Fitting a minibinder to a SPASM domain protein

A protein surface that mixes nonpolar and charged side chains poses a double problem: a partner must fit the former closely and compensate the latter for any water it displaces. The target here, a 4Fe4S-binding SPASM domain-containing protein from Planctomycetia, offers such a site, mostly on helices. All structures and outcomes described here come from computation, and none has been measured.

Target sequence: MAVGEHRDCFGTMYPDNLHLKVGRTNRGKVFSVQMQRTAAMMPAERKITVDTEQWDQCTACPEFNSCYKLCVAKVALESVVATA

The starting design, a 70-residue minibinder, meets the site with strands and loops: GKRVRVIVTVYFNGDPDDPVRVERIIPKSDRKREVYMEGNNLYIYVNGRLVDDIEDPFYQTIVIEIIDED

The predicted pose of the binder on its target:
């Protein structure tokens, strides 16, 4: 993992949105997603927590704007194409 | 049509320059997708079921387009 200053972590601020596990903390570099099912007929609830030290590091990165936009775009795209 | 192109474009609110765009071609389906903002979160529903939410602390604009490919 030695490709440029930020390429290894680029686009990884959120966990893999296609493989979120219910009942566990799913960890990205900055954001963690906790999925809990509160009722059988309802979707699992999501709680998002932020690692503020990692967030501060990312906001200071020269590539932050493009990285964060990509992270959000990937999560949105994966959510649209996912079945559940 | 047999396929659709899903296009997601993201830019910071009030900054139309330098958007990020990702896309994927998938088989066409009858799924109904709904997307809306509430507070700092973007909520994505498919067939009336919440499939994702995205925390947006930076006021992003997210545009989702689904276009017939064939």
């Amino acid at each position: 993992m030695a490709v440029g200053e930020h390429r290894d972590c680029f686009g990884t601020m959120y966990p893999d949105n296609l493989h979120l596990k219910v009942g566990r903390t799913n960890r990205g570099k900055v954001f963690s997603v906790q999925m809990q099912r509160t009722a059988a007929m309802m979707p699992a609830e999501r709680k998002i927590t932020v690692d503020t030290e990692q967030w501060d590091q990312c906001t200071a990165c020269p590539e932050f704007n493009s990285c964060y936009k990509l992270c959000v775009a990937k999560v949105a795209l994966e959510s649209v194409v996912a079945t559940a | 049509g047999k396929r659709v192109r899903v296009i997601v474009t993201v830019y910071f609110n009030g900054d139309p320059d330098d958007p990020v765009r990702v896309e994927r071609i998938i088989p066409k389906s009858d799924r109904k997708r709904e997307v809306y903002m509430e507070g700092n979160n973007l909520y994505i529903y498919v067939n009336g079921r919440l499939v994702d939410d995205i925390e947006d602390p930076f006021y992003q604009t997210i545009v989702i387009e689904i276009i017939d490919e064939d």

Every swap is in the binder, and each trial is compared with the current lead, initially this starting design.

Trial 1 combines Glu23 to Asp with Ile26 to Arg and is computed to be strongly unfavorable. In the lead, Glu23 grazes target Leu77 and Ile26 rests on target Val81. The variant cannot be placed reliably. Charging a nonpolar contact may be responsible, but neither swap is tested alone.

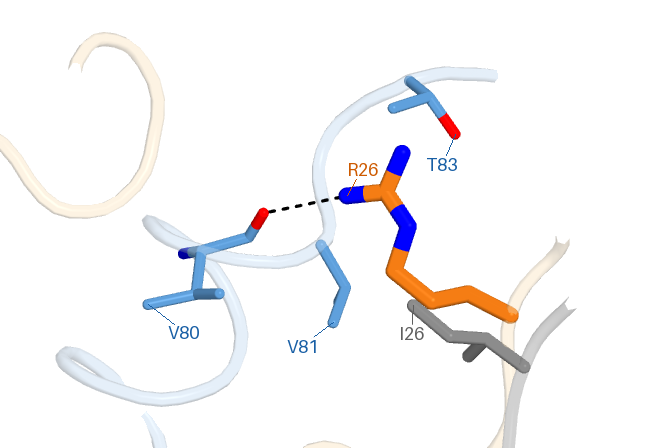
Ile26 to Arg near target Val80, Val81 and Thr83, with the old side chain gray, the new one orange and target residues blue. Here and below, any dashes link polar atoms that lie close in one sampled model; a bond that most other predictions lack is treated as absent in the text.

Trial 2, Val20 to Trp with Ile54 to Leu, is computed to be highly unfavorable. Binder Val20 originally meets target Lys69 and Leu70, and binder Ile54 meets target Val75. No dependable complex emerges, so crowding by tryptophan is only a possibility.

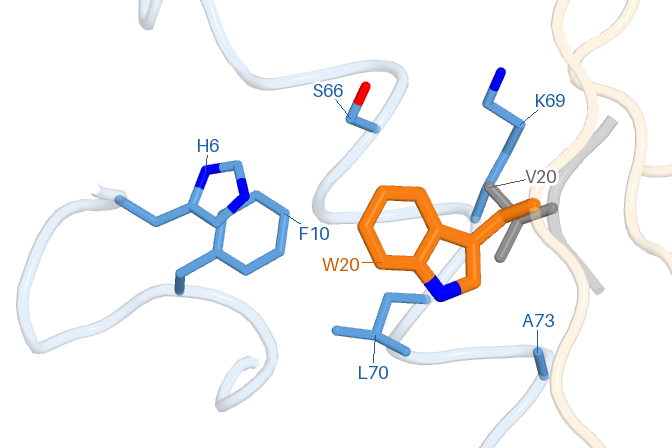
Val20 to Trp near target Ser66, Lys69, Leu70 and Ala73.

In trial 3, Val8 to Ile with Ile26 to Met is computed to be unfavorable. Position 8 keeps target Ala73, Ala76 and Leu77, while position 26 keeps target Val81 and adds Ala84. The longer side chains may fit less comfortably, though the contacts do not show why.

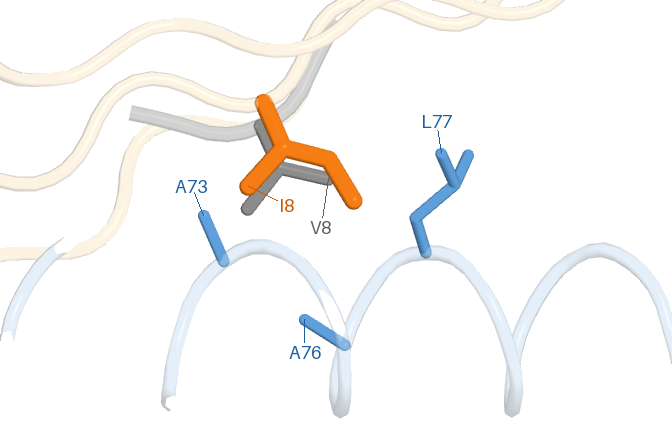
Val8 to Ile near target Ala73, Ala76 and Leu77.

Trial 4, Arg49 to Lys, is computed to be roughly neutral. Arginine only brushes target Pro43 and lysine makes no lasting contact, so this charge-preserving swap probably disturbs little.

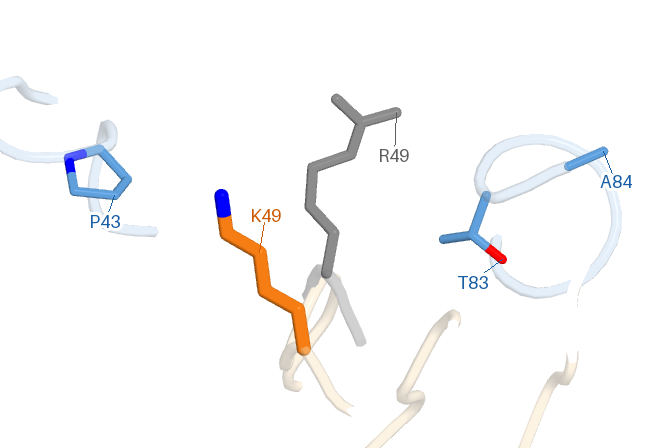
Arg49 to Lys near target Pro43, Thr83 and Ala84.

Ile54 to Val, in trial 5, is computed to be unfavorable. Both side chains touch target Val75, but valine is one carbon smaller and may fill the space less fully.

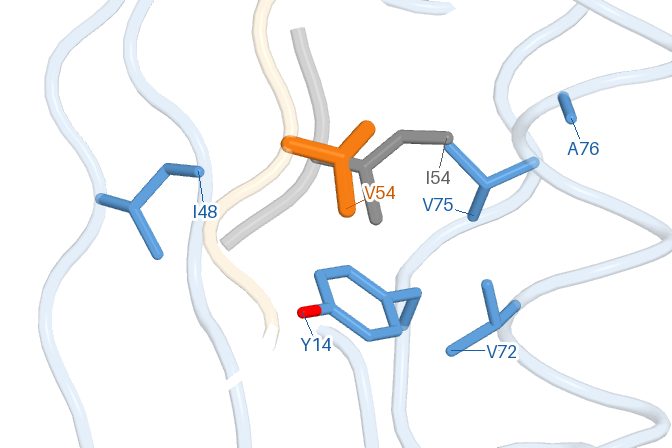
Ile54 to Val near target Val72, Val75 and Ala76.

Trial 6, Asp52 to Gln, is computed to make little difference. Aspartate forms a salt bridge with target Arg46 and a hydrogen bond with target Ser79. Glutamine loses those bonds but still touches both residues, and its hydrogen bond to target Asn17 may compensate.

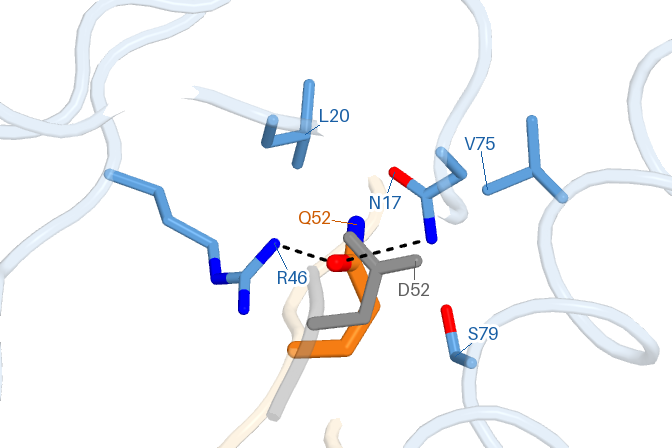
Asp52 to Gln near target Asn17, Arg46 and Ser79.

Trial 7 pairs Val22 to Trp with Ile54 to Val and is computed to be very unfavorable. The lead's Val22 lies against target Ala73 and Leu77, and its Ile54 against target Val75, but the variant has no trustworthy placement. Ile54 to Val alone costs less, suggesting that the bulky tryptophan adds to the damage.

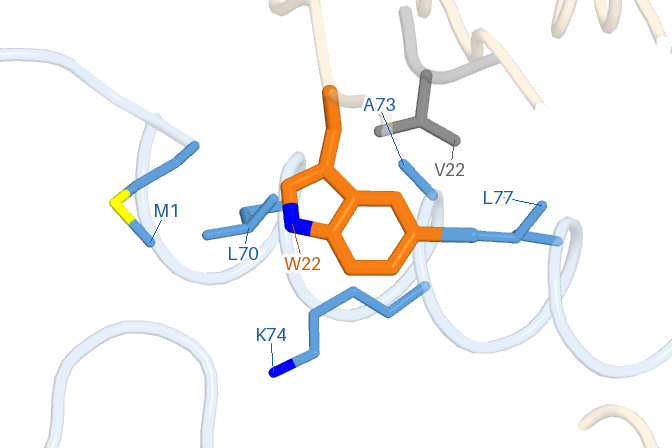
Val22 to Trp near target Leu70, Ala73, Lys74 and Leu77.

In trial 8, Ile44 to Leu is computed to be unfavorable. The side chain's contact moves from target Ser79 to Thr83, and binder Glu55 loses a backbone hydrogen bond to target Tyr14. Because leucine and isoleucine are isomers, branching is a likelier cause than size.

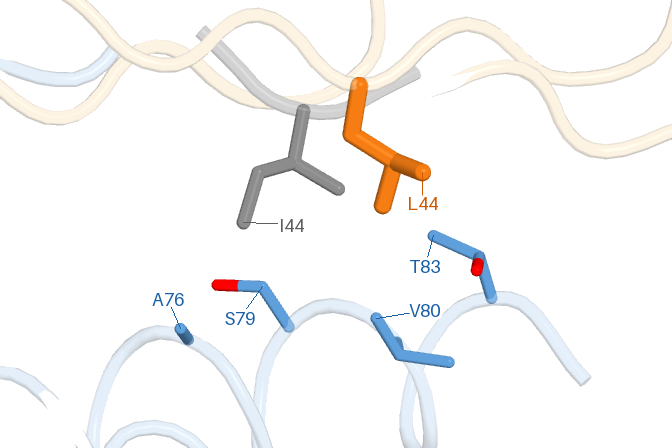
Ile44 to Leu near target Ser79, Val80 and Thr83.

Trial 9, Val8 to Trp, is computed to be strongly unfavorable. Valine nestles against target Ala73, Ala76 and Leu77, whereas tryptophan yields no credible complex. Alanines let a helix approach a sheet closely, probably leaving no room for an indole ring.

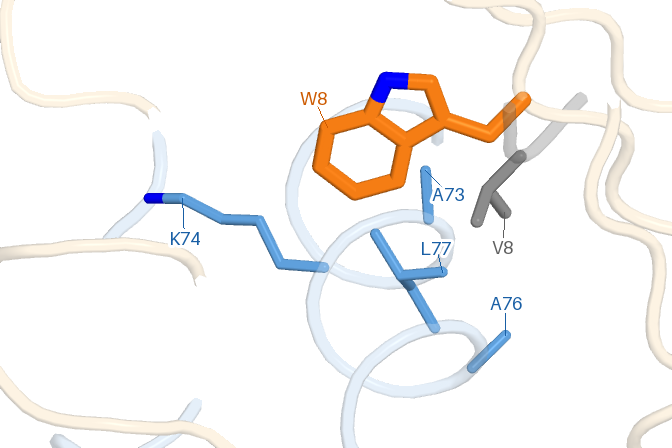
Val8 to Trp near target Ala73, Ala76 and Leu77.

Glu55 to Met, in trial 10, is computed to be about neutral. Methionine keeps the backbone hydrogen bond to target Tyr14, adds one to target Tyr68, and exchanges target Ile48 for Phe31 and Val50. The gains and losses appear to balance.

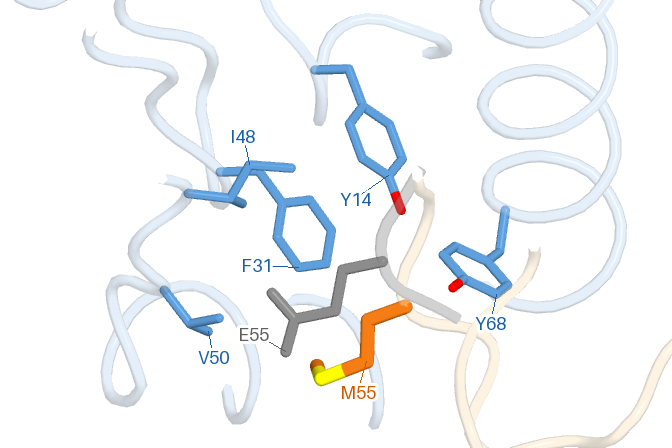
Glu55 to Met near target Tyr14, Phe31, Ile48, Val50 and Tyr68.

Trial 11 combines Asp53 to Arg with Tyr59 to Pro and is computed to be favorable, so both enter the current lead. Aspartate skims target Arg46 and Ile48, arginine skims only the former, and position 59 has no steady contact either way. Elsewhere, binder Leu42 gains target Ala76 and binder Ile54 gains target Arg46, while other contacts lapse. Proline may stiffen its loop, but the contacts offer no clear explanation.

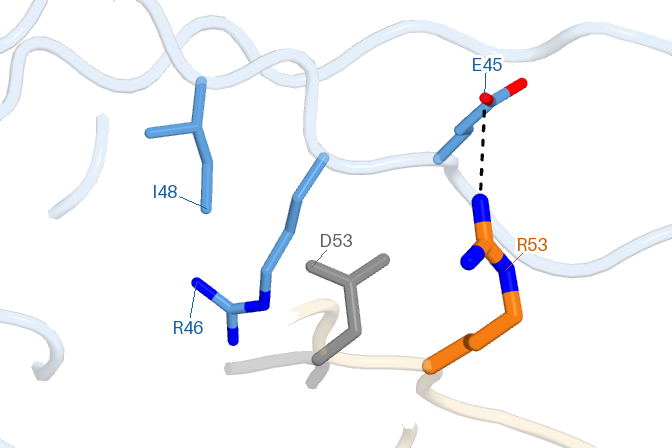
Asp53 to Arg near target Glu45, Arg46 and Ile48.

In trial 12, Tyr11 to Phe with Asp18 to Leu is computed to be highly unfavorable. Position 11 loses a faint contact with target Lys69. Position 18 keeps its backbone hydrogen bond to that lysine but loses the salt bridge. Removing this charge pair is a plausible cause, although binder Asp15 forms a replacement and neither swap is isolated.

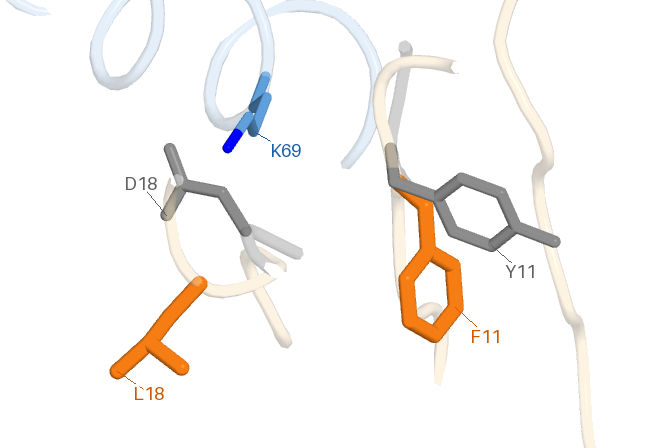
Asp18 to Leu and Tyr11 to Phe near target Lys69.

Trial 13, Ile64 to Val, is computed to be favorable and is carried forward. Contact with target Val80 actually lessens, while binder Arg33 and Val46 gain contacts with target Thr83, and binder Gln60 with target Tyr68. The smaller side chain may let the surrounding sheet settle better against the helix.

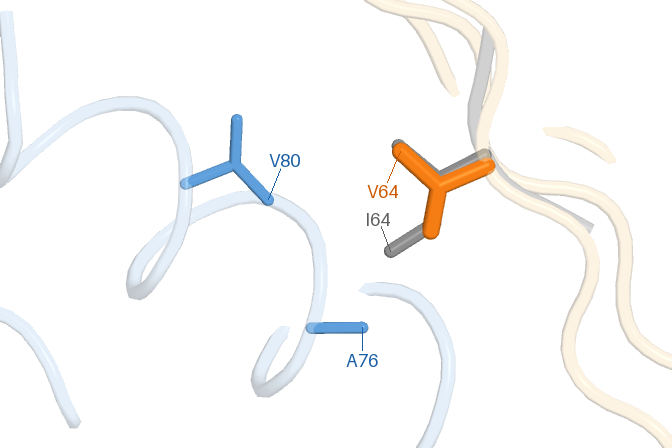
Ile64 to Val near target Ala76 and Val80.

Trial 14 pairs Val51 to Phe with Asp56 to Phe and is computed to be strongly favorable, and both join the current lead. Where valine had at most glancing contact with target Pro43 and Thr83, binder Phe51 lies on target Ala82 and Thr83. Position 56 trades a hydrogen bond to target Tyr68 for packing against target Tyr14, Val72 and Val75. Burying more nonpolar surface probably helps, though each ring's share is unknown.

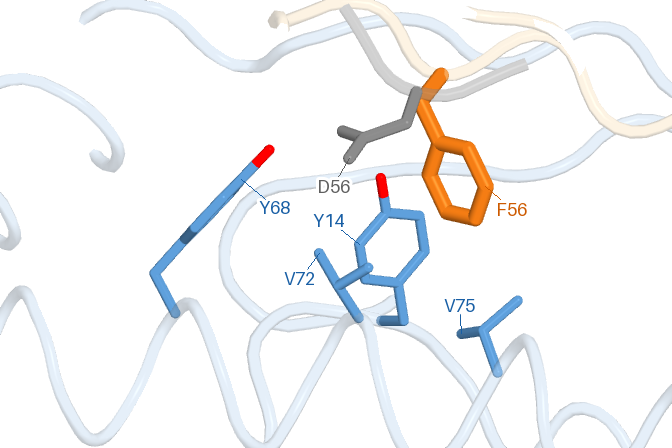
Asp56 to Phe near target Tyr14, Tyr68, Val72 and Val75.

Ile54 to Asp, in trial 15, is computed to be unfavorable. Isoleucine rests against target Arg46, whereas aspartate forms a salt bridge with it and a hydrogen bond with target Ser79. These bonds may not repay the cost of dehydrating a carboxylate, and binder Phe12, Val35 and Pro57 also lose nonpolar contacts.

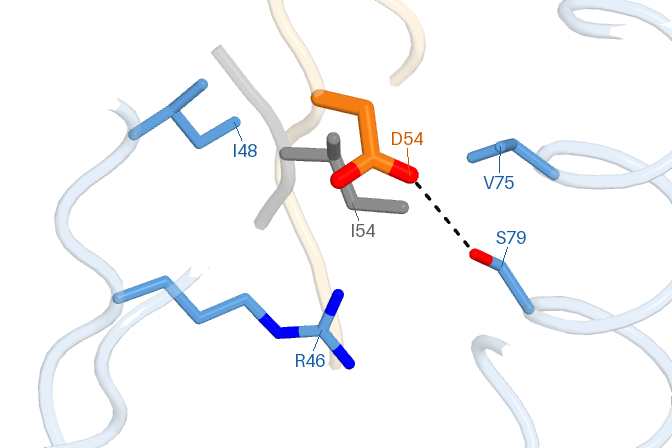
Ile54 to Asp near target Arg46, Val75 and Ser79.

Trial 16, Gln60 to Gly, is computed to be unfavorable. Glutamine hydrogen-bonds to target Tyr68 and lies against both that ring and target Val72. Glycine keeps none of these contacts, which probably explains the loss, and may also loosen the loop.

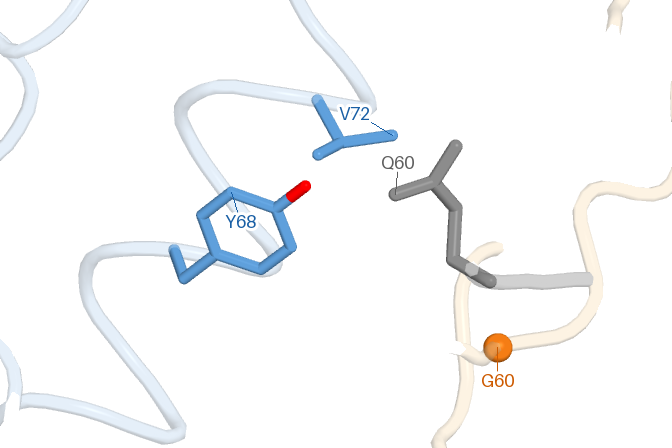
Gln60 to Gly near target Tyr68 and Val72.

The best design overall is the lead from trial 14, carrying Val51 to Phe, Asp53 to Arg, Asp56 to Phe, Tyr59 to Pro and Ile64 to Val. It is computed to be far more favorable than the start, and its interface is predicted with confidence.

Final sequence: GKRVRVIVTVYFNGDPDDPVRVERIIPKSDRKREVYMEGNNLYIYVNGRLFDRIEFPFPQTIVVEIIDED

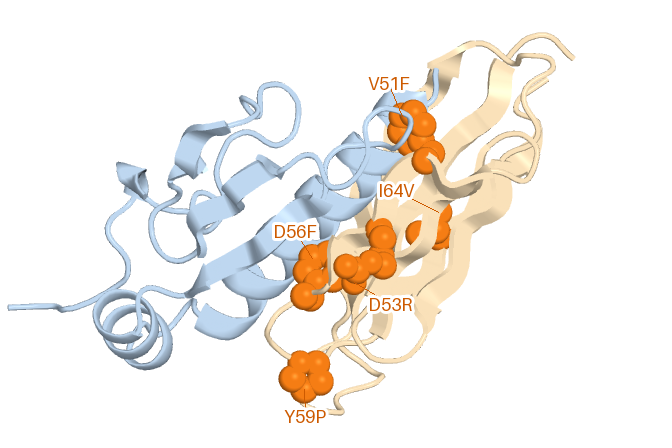
The whole final complex, with the target pale blue, the binder pale orange and side chains that differ from the start as orange spheres.

The predictions favor a binder that lays compact, branched nonpolar side chains along the target helix from Lys69 to Thr83. Binder Val6, Val8, Val10, Val20, Val22, Ile26, Ile44 and Ile62 carry this surface. Fit matters in detail: isoleucine is preferred to leucine at binder position 44 and to valine or aspartate at 54, while valine is preferred to isoleucine at 64. Aromatic rings are favored as a pair at 51 and 56, covering target Ala82 and Thr83 and the patch formed by target Tyr14, Val72 and Val75.

Around this core, the favored design pairs binder Asp18 with target Lys69, binder Arg53 with target Glu45, and binder Gln60 with target Tyr68. Binder Asp52 pairs with target Arg46, although glutamine serves about as well in the starting design. The predictions argue against tryptophan at binder position 8 and glycine at 60. With less certainty, because those swaps come in pairs, they also discourage tryptophan at 20 or 22, arginine at 26 and removal of the negative charge at 18.